The target was a bacterial DUF2249 domain-containing protein.

Target sequence: MNKEKFDVAGATVDFYRYNQDGYTIYEFDTSKSGPPEPMVNAMAGLQLLDKDSKLSMINHKAPGGLFPKVEQEFDYEINQLDDGRVQVLFSKKVGSANTTDFSANSCGG

Starting minibinder sequence: NEVELSWDEYEEIFLELADDWMNNLREVRKKGGVSDPRTRKLFKEITKKFLKRYEKKVKEYKKKKKKKLLNQ

Computed backbone of the complex, before any changes:
């Protein structure tokens, strides 16, 4: 697997780019960094995504507060690594519902 | 004098400021692709401004927390 350093505007750590399963993967590791770097680099990386790419975020903790702010545009899965770190794999939503209009707030019509 | 914030406190400060920053990135992204030099320059500038606001807010939070501890 050929991981190549990839320059990301607004990032504070190095990103790496490689191909896997037909996707371009952009990966960064903030597990040795404190706030705000994990979330800053996640947001910078999310700007790169289209339907053919994914963002791999390696950190010591999943950024739980970030997910509600981006879940309308992106899906994510959280993987626990054997060394105690976390990987969050983001992908851009394709053909999914943009909103959850089934909420009770629509009762007035 | 050794006031430290928890991860949750740092995250709260970040999220308080994040919406404006995220919207600015999205607006710039609409004008050009991620490889466009103008887009890249604006991303860097907008993120740098955000980080300055974040660091200032962190300092304010630490001062308030320290002041509360001293008043106990």
């Amino acid at each position: 697997m050929n991981k190549e350093k990839f320059d990301v505007a607004g990032a504070t750590v190095d990103f790496y780019r490689y191909n896997q399963d037909g996707y371009t993967i952009y990966e960064f590791d903030t597990s040795k960094s404190g706030p705000p770097e994990p979330m800053v680099n996640a947001m910078a990386g999310l700007q790169l995504l289209d339907k053919d790419s994914k963002l791999s975020m390696i950190n010591h903790k999943a950024p739980g507060g970030l997910f509600p702010k981006v879940e309308q545009e992106f899906d994510y899965e959280i993987n626990q690594l054997d060394d105690g770190r976390v990987q969050v794999l983001f992908s851009k939503k394709v053909g999914s519902a943009n909103t959850t209009d089934f909420s009770a707030n629509s009762c007035g019509g | 004098n050794e006031v430290e914030l928890s991860w949750d406190e740092y995250e709260e400060i970040f999220l308080e400021l994040a919406d404006d920053w995220m919207n600015n990135l999205r607006e710039v992204r609409k004008k050009g692709g991620v490889s466009d030099p103008r887009t890249r320059k604006l991303f860097k500038e907008i993120t740098k401004k955000f980080l300055k606001r974040y660091e200032k807010k962190v300092k304010e939070y630490k001062k308030k927390k320290k002041k509360k501890l001293l008043n106990q």

All structures and binding effects described here were computed, and none was measured.

## Mutant 1

For the binder mutations Asp19→Asn and Lys44→Asn, the model predicted impaired binding. Asp19, in helix 1, had formed a salt bridge with target Lys69, whereas the uncharged Asn only grazed target residues 101–103. Binder Met22 also lost contact with that lysine, and position 44, in helix 2, stopped packing against target Ala9. Either mutation could have been responsible. The starting design remained the parent sequence.

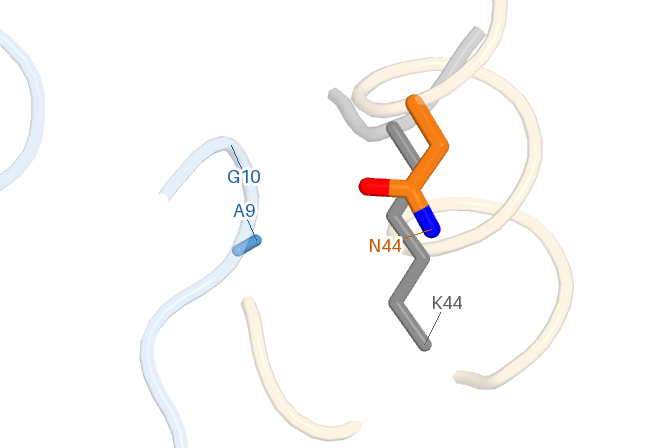
Lys44→Asn, with the old side chain in gray, the new one in orange, and target Ala9 and Gly10 in blue. Each close-up shows one of several predicted models, with close polar atoms joined by dashes; some don't hold up in repeat predictions, and the text doesn't count them.

## Mutant 2

Against the parent sequence, Arg40→Gln with Tyr54→Phe was predicted to bind less well. Gln40 still lay against target Ala9 but, lacking a charge, could not keep the salt bridge to target Asp7. Phe54 met target Pro36 as the tyrosine had. The broken ion pair was the more evident explanation, although binder Phe14 also shifted from target Pro36 to Met43.

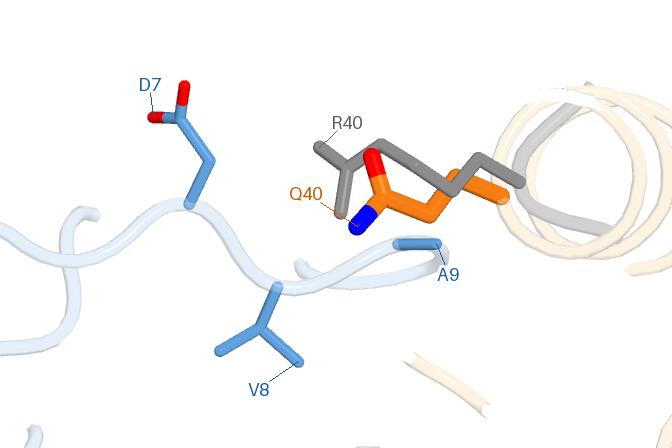
Arg40→Gln beside target Asp7, Val8 and Ala9.

## Mutant 3

The computed effect of Trp7→Tyr, Trp21→Phe and Tyr54→Phe on binding was an improvement. The smaller Tyr7 kept target Pro35 and Lys61 but gave up Pro38 and His60. Phe21 covered the same hydrophobic pair as the tryptophan, target Val40 and Met43, and Phe54 reached target Pro35 as well as Pro36.

Elsewhere, binder Phe14 and Leu25 gained contact with target Met43, and binder Thr47 hydrogen-bonded to the backbone of target Gly10, although binder Asp8 and Phe43 lost target Lys61 and Gln47, respectively. Smaller rings may have let the helices settle more closely, but no single mutation could be credited. All three entered the parent sequence.

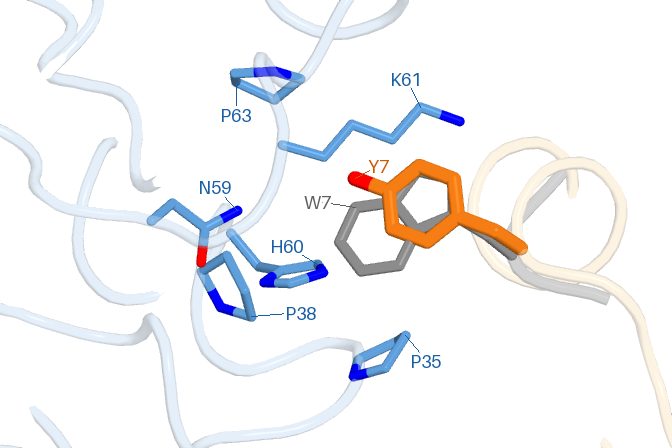
Trp7→Tyr among target Pro35, Pro38, His60 and Lys61.

## Mutant 4

Phe43→Thr with Lys44→Arg was predicted to be roughly neutral for binding. Thr43 retained the contact with target Ala9, which Arg44 also reached, whereas Lys44 had only brushed target Gly10. The backbone of binder Leu25 gained a hydrogen bond to target Gln47, while binder Thr47 lost its bond to target Gly10. Gains and losses may have cancelled, and neither mutation was kept.

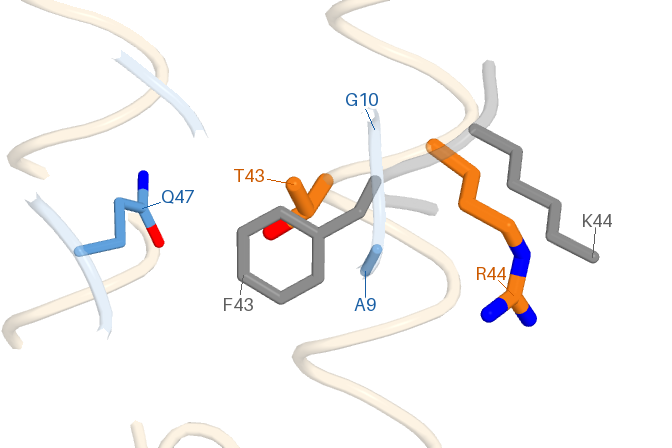
Phe43→Thr and Lys44→Arg with target Ala9, Gly10 and Gln47.

## Mutant 5

Modelling of Asp19→Glu with Leu25→Asn indicated impaired binding. Despite keeping the charge, Glu19 lost the salt bridge to target Lys69, suggesting that side-chain length mattered. Leu25 had rested against target Met43 and Gln47, but the polar Asn merely skimmed the latter. The salt bridge between binder Arg26 and target Glu73 also disappeared.

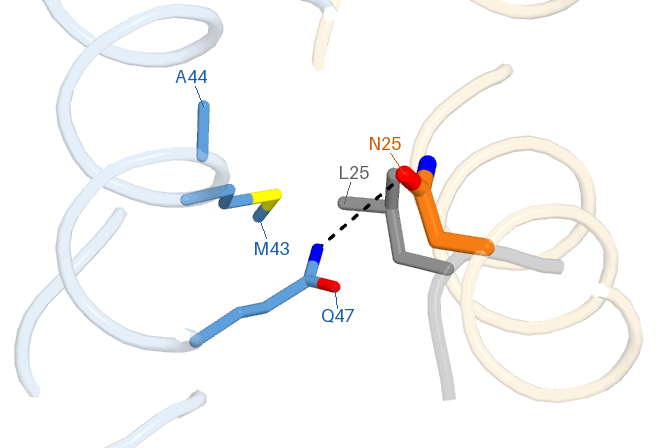
Leu25→Asn near target Met43, Ala44 and Gln47.

## Mutant 6

Leu25→Asn with Arg26→Asn lost to the parent sequence on predicted binding. This time Asn25 hydrogen-bonded to target Gln47, but it again left target Met43. Asn26 exchanged the salt bridge with target Glu73 for contact with target Phe102. The new interactions apparently did not make up for a hydrophobic contact and an ion pair.

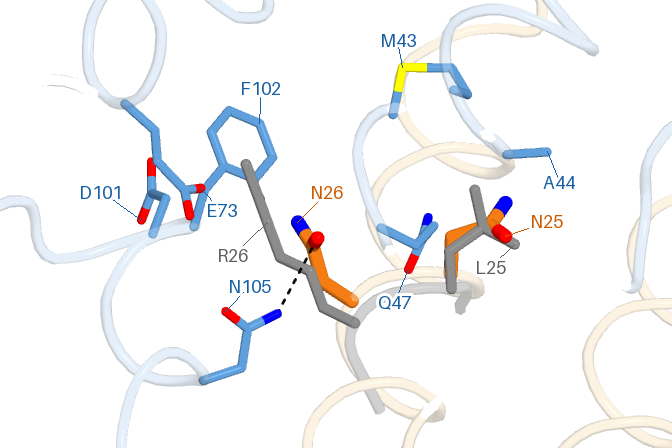
Arg26→Asn and Leu25→Asn with target Met43, Gln47, Glu73 and Phe102.

## Mutant 7

The modelled effect of Asp19→Tyr and Phe43→Leu was a reduction in binding. Tyr19 made only glancing contact with target Lys69 and Ser103 in place of the salt bridge, and binder Met22 again lost that lysine. Leu43 preserved the packing against target Ala9, so position 19 was the more plausible source of the loss.

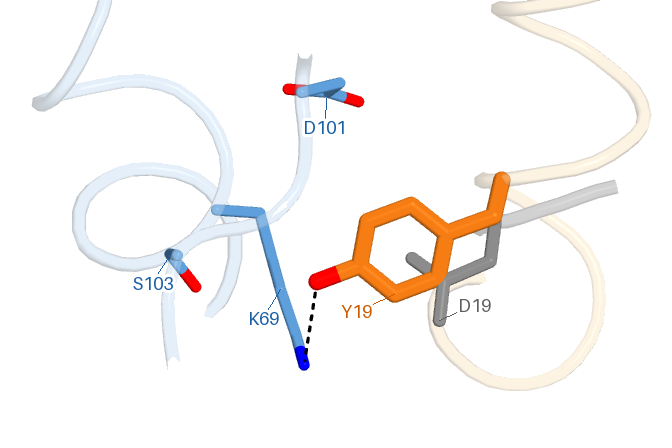
Asp19→Tyr beside target Lys69, Asp101 and Ser103.

## Mutant 8

Ala18→Glu with Arg40→His was predicted to be strongly detrimental to binding. Glu18 gained packing against target Met43 and a salt bridge to target Lys69, while binder Met22 lost contact with the lysine. His40 replaced the salt bridge to target Asp7 with a hydrogen bond. Partly burying a carboxylate beside a methionine may have been costly, as may losing the arginine's charge, but the contacts alone did not explain so large a drop.

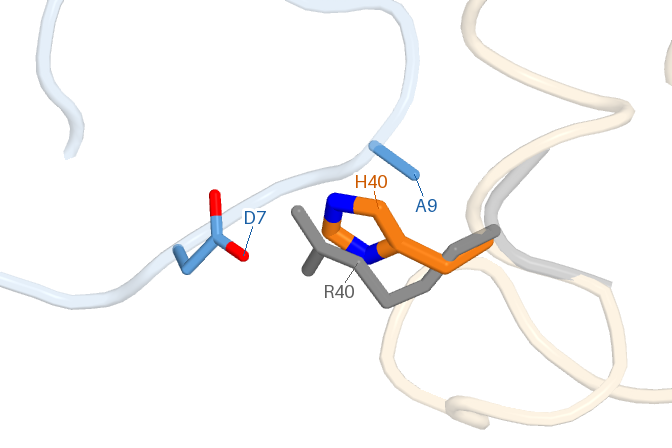
Arg40→His with target Asp7 and Ala9.

## Mutant 9

For Tyr10→Arg and Lys31→Leu, the model predicted improved binding. Arg10 kept the packing against target Pro35 and added a hydrogen bond to its backbone. Arginine suits such a site because its aliphatic stem can lie along the proline ring while its tip donates to the carbonyl. Binder Tyr7 also gained target Gly34, and binder Phe43 regained target Gln47. Position 31 had no persistent target contact before or after, although an indirect contribution could not be excluded. Both mutations joined the parent sequence.

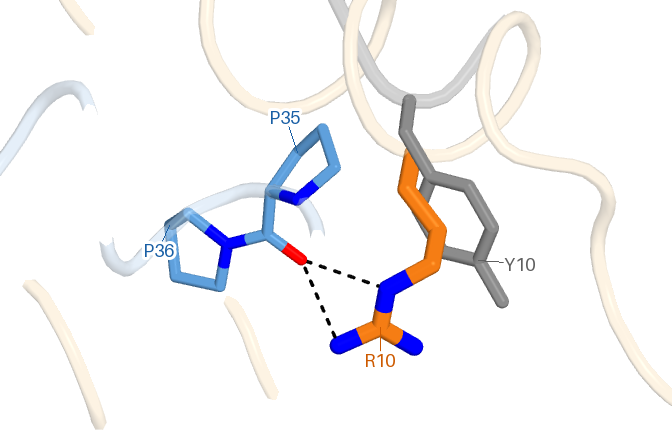
Tyr10→Arg next to target Pro35 and Pro36.

## Mutant 10

Against the new parent sequence, Asp19→Gln with Leu25→Val was expected to bind more weakly. Gln19 scarcely reached target Lys69 and formed no salt bridge. The shorter Val25 kept target Gln47 but lost target Met43. Binder Arg29 and Phe43 also lost their contacts with target Gln47, so the disturbance seemed to spread beyond the mutated sites.

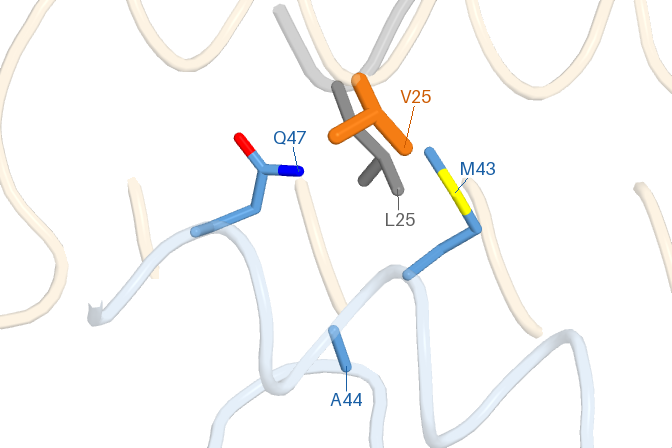
Leu25→Val near target Met43, Ala44 and Gln47.

## Mutant 11

The computed effect of Arg26→Trp, Leu51→Tyr and Phe54→Ile was a large reduction in binding. Trp26 lay against target Gln47 and Phe74 but forfeited the salt bridge to target Glu73 and a hydrogen bond to the backbone of target Lys69. Tyr51 packed against target Thr12, Pro36 and Val40, which the leucine had only grazed, while Ile54 lost target Pro35. Binder Arg10 and Thr47 also lost their hydrogen bonds to the target backbone. These losses probably outweighed the added packing.

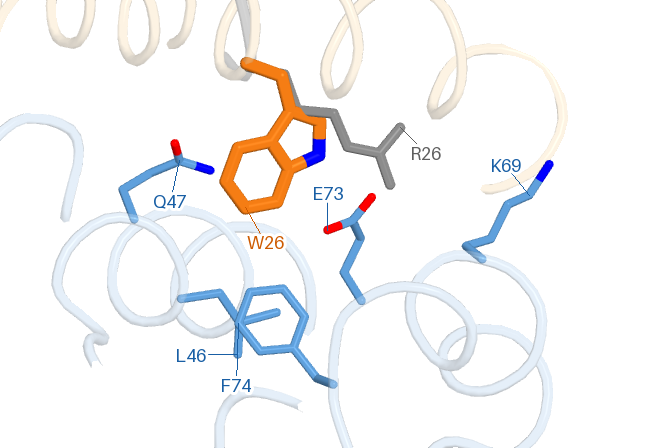
Arg26→Trp among target Gln47, Lys69, Glu73 and Phe74.

## Mutant 12

Asp19→Ile with Phe50→Pro was predicted to be highly detrimental to binding. Ile19 touched target Phe102 instead of pairing with target Lys69. Phe50 had covered target Pro36 and Val40, whereas Pro50 made no lasting contact. The binder shifted on the target, and its Lys44 and Thr47 came away from target Ala9 and Gly10. Proline lacks the backbone amide hydrogen that a helix needs and may have distorted helix 2.

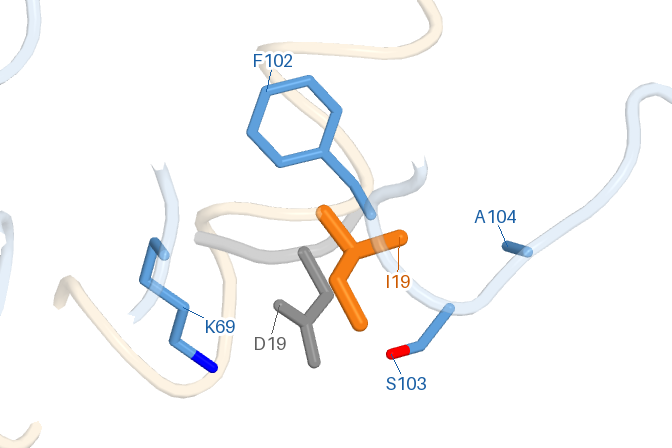
Asp19→Ile with target Lys69, Phe102 and Ser103.

## Mutant 13

Modelling of Phe50→Trp with Phe54→Met indicated severely impaired binding. Trp50 still contacted target Pro36 and Val40. Met54 kept target Pro36 but lost Pro35, to whose backbone binder Arg10 no longer hydrogen-bonded. These changes were modest for so large an effect; a bulkier ring beside a flexible side chain may have fitted the rigid proline pair poorly.

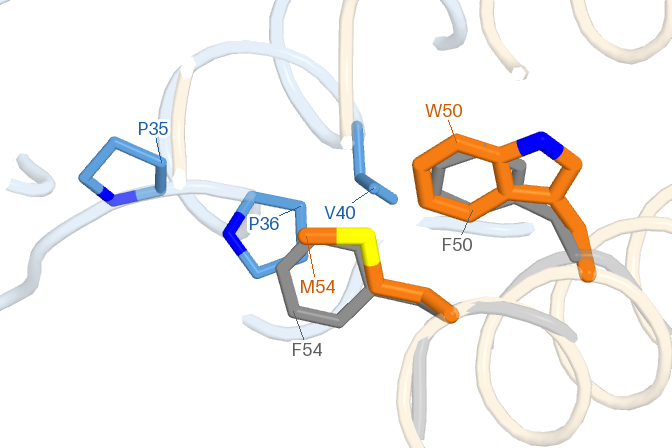
Phe50→Trp and Phe54→Met with target Pro35, Pro36 and Val40.

## Mutant 14

Arg10→Glu with Thr47→Gln fell behind the parent sequence on predicted binding. Glu10 still rested against target Pro35, but a carboxylate cannot donate a hydrogen bond to its carbonyl. The binder's new Gln47 preserved both the packing and the backbone hydrogen bond at target Gly10. Position 10 was therefore the likelier cause, and contacts gained elsewhere along helix 1 did not compensate.

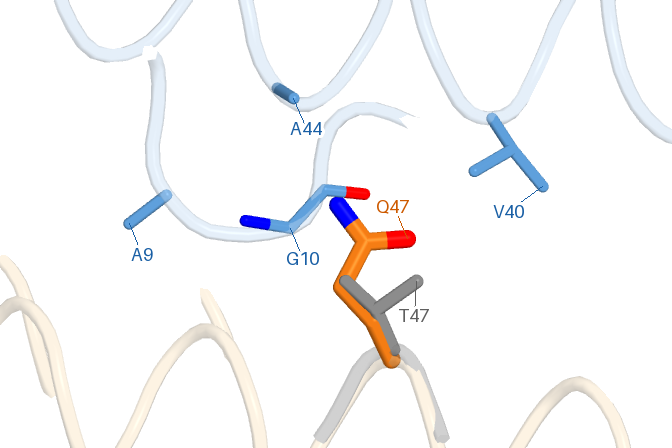
Thr47→Gln near target Ala9, Gly10, Val40 and Ala44.

## Mutant 15

The modelled effect of Phe50→Trp and Phe54→Val was a steep reduction in binding. Trp50 retained target Val40 but lost Pro36, and the small Val54 no longer held either target Pro35 or Pro36. The hydrogen bonds from binder Arg10 and Thr47 to the target backbone were also lost. As in mutants 11 and 13, the result suggested that position 54 needed an aromatic ring, although it was never changed alone.

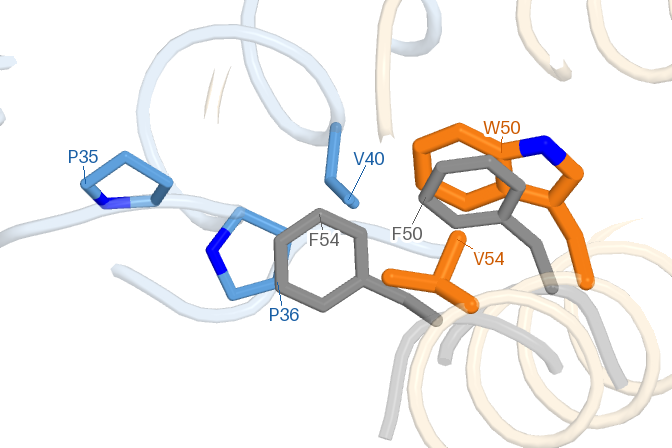
Phe50→Trp and Phe54→Val with target Pro35, Pro36 and Val40.

## Mutant 16

Relative to the parent sequence, Phe43→Tyr with Lys44→Arg was expected to be about neutral for binding. Tyr43 met target Ala9 and Gln47 as the phenylalanine had. Arg44 kept target Ala9 and added a salt bridge to target Asp7, which may have offered little because binder Arg40 already paired with that aspartate. Neither mutation was adopted from this mutant.

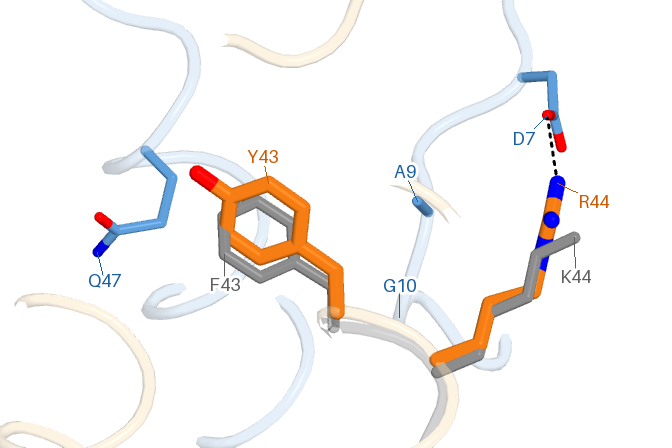
Phe43→Tyr and Lys44→Arg with target Asp7, Ala9, Gly10 and Gln47.

## Mutant 17

For Lys44→Arg and Leu51→Phe, the model predicted improved binding. Phe51 packed against target Thr12, Pro36 and Val40, a largely nonpolar patch that the leucine had hardly reached. Arg44 contacted target Ala9 as the lysine had. Binder Glu11 and Ala18 gained target Pro35 and Lys69, respectively, while binder Phe54 lost target Pro35. Because Lys44→Arg had appeared in two neutral mutants, better filling by Phe51 was the likelier explanation, though it was not tested alone. Both mutations were carried forward.

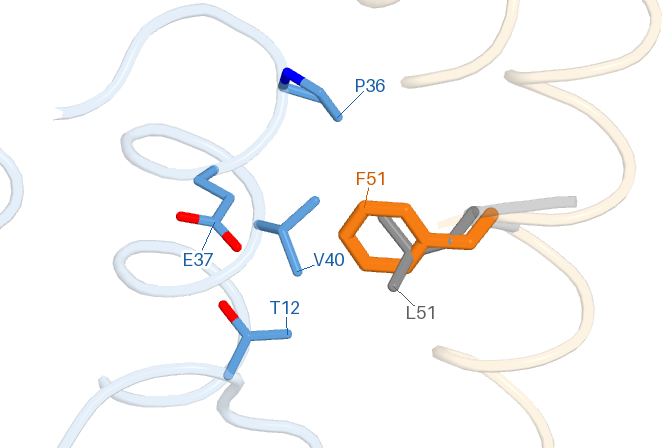
Leu51→Phe among target Thr12, Pro36, Glu37 and Val40.

## Final design and target preferences

Mutant 17 was the best design overall, with a confidently modelled interface and far better predicted binding than the starting sequence. It carried Trp7→Tyr, Tyr10→Arg, Trp21→Phe, Lys31→Leu, Lys44→Arg, Leu51→Phe and Tyr54→Phe.

Final sequence: NEVELSYDEREEIFLELADDFMNNLREVRKLGGVSDPRTRKLFREITKKFFKRFEKKVKEYKKKKKKKLLNQ

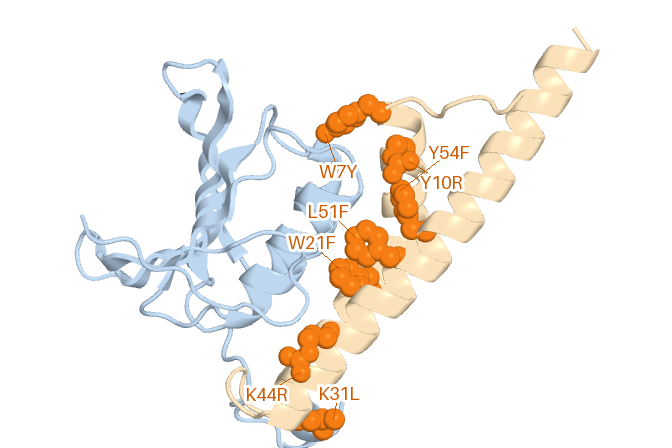
The final complex, with the target in pale blue, the binder in pale orange and side chains that differ from the start as orange spheres.

Because mutations always came in groups, preferences at individual positions remained inferences. The predictions favored a hydrophobic core over target Pro35, Pro36, Met39, Val40 and Met43. The binder supplied it with medium-sized aromatics, Tyr7 and phenylalanines at 14, 21, 50, 51 and 54, supported by Met22 and Leu25.

Around this core, the predictions favored three salt bridges: binder Asp19 with target Lys69, binder Arg26 with target Glu73, and binder Arg40 with target Asp7. Hydrogen-bond donors on binder Arg10, Arg29 and Thr47 engaged the target backbone at Pro35, Gln47 and Gly10, respectively. Binder positions 43 and 44 were more tolerant, accepting Thr or Tyr at 43 alongside Arg at 44.

The binder changes to avoid, on these predictions, were replacing any of those three salt-bridging residues (even Asp19 with Glu), placing a shorter or polar side chain at 25, introducing Glu at 10 or 18, putting Pro or Trp at 50, and removing the aromatic ring at 54.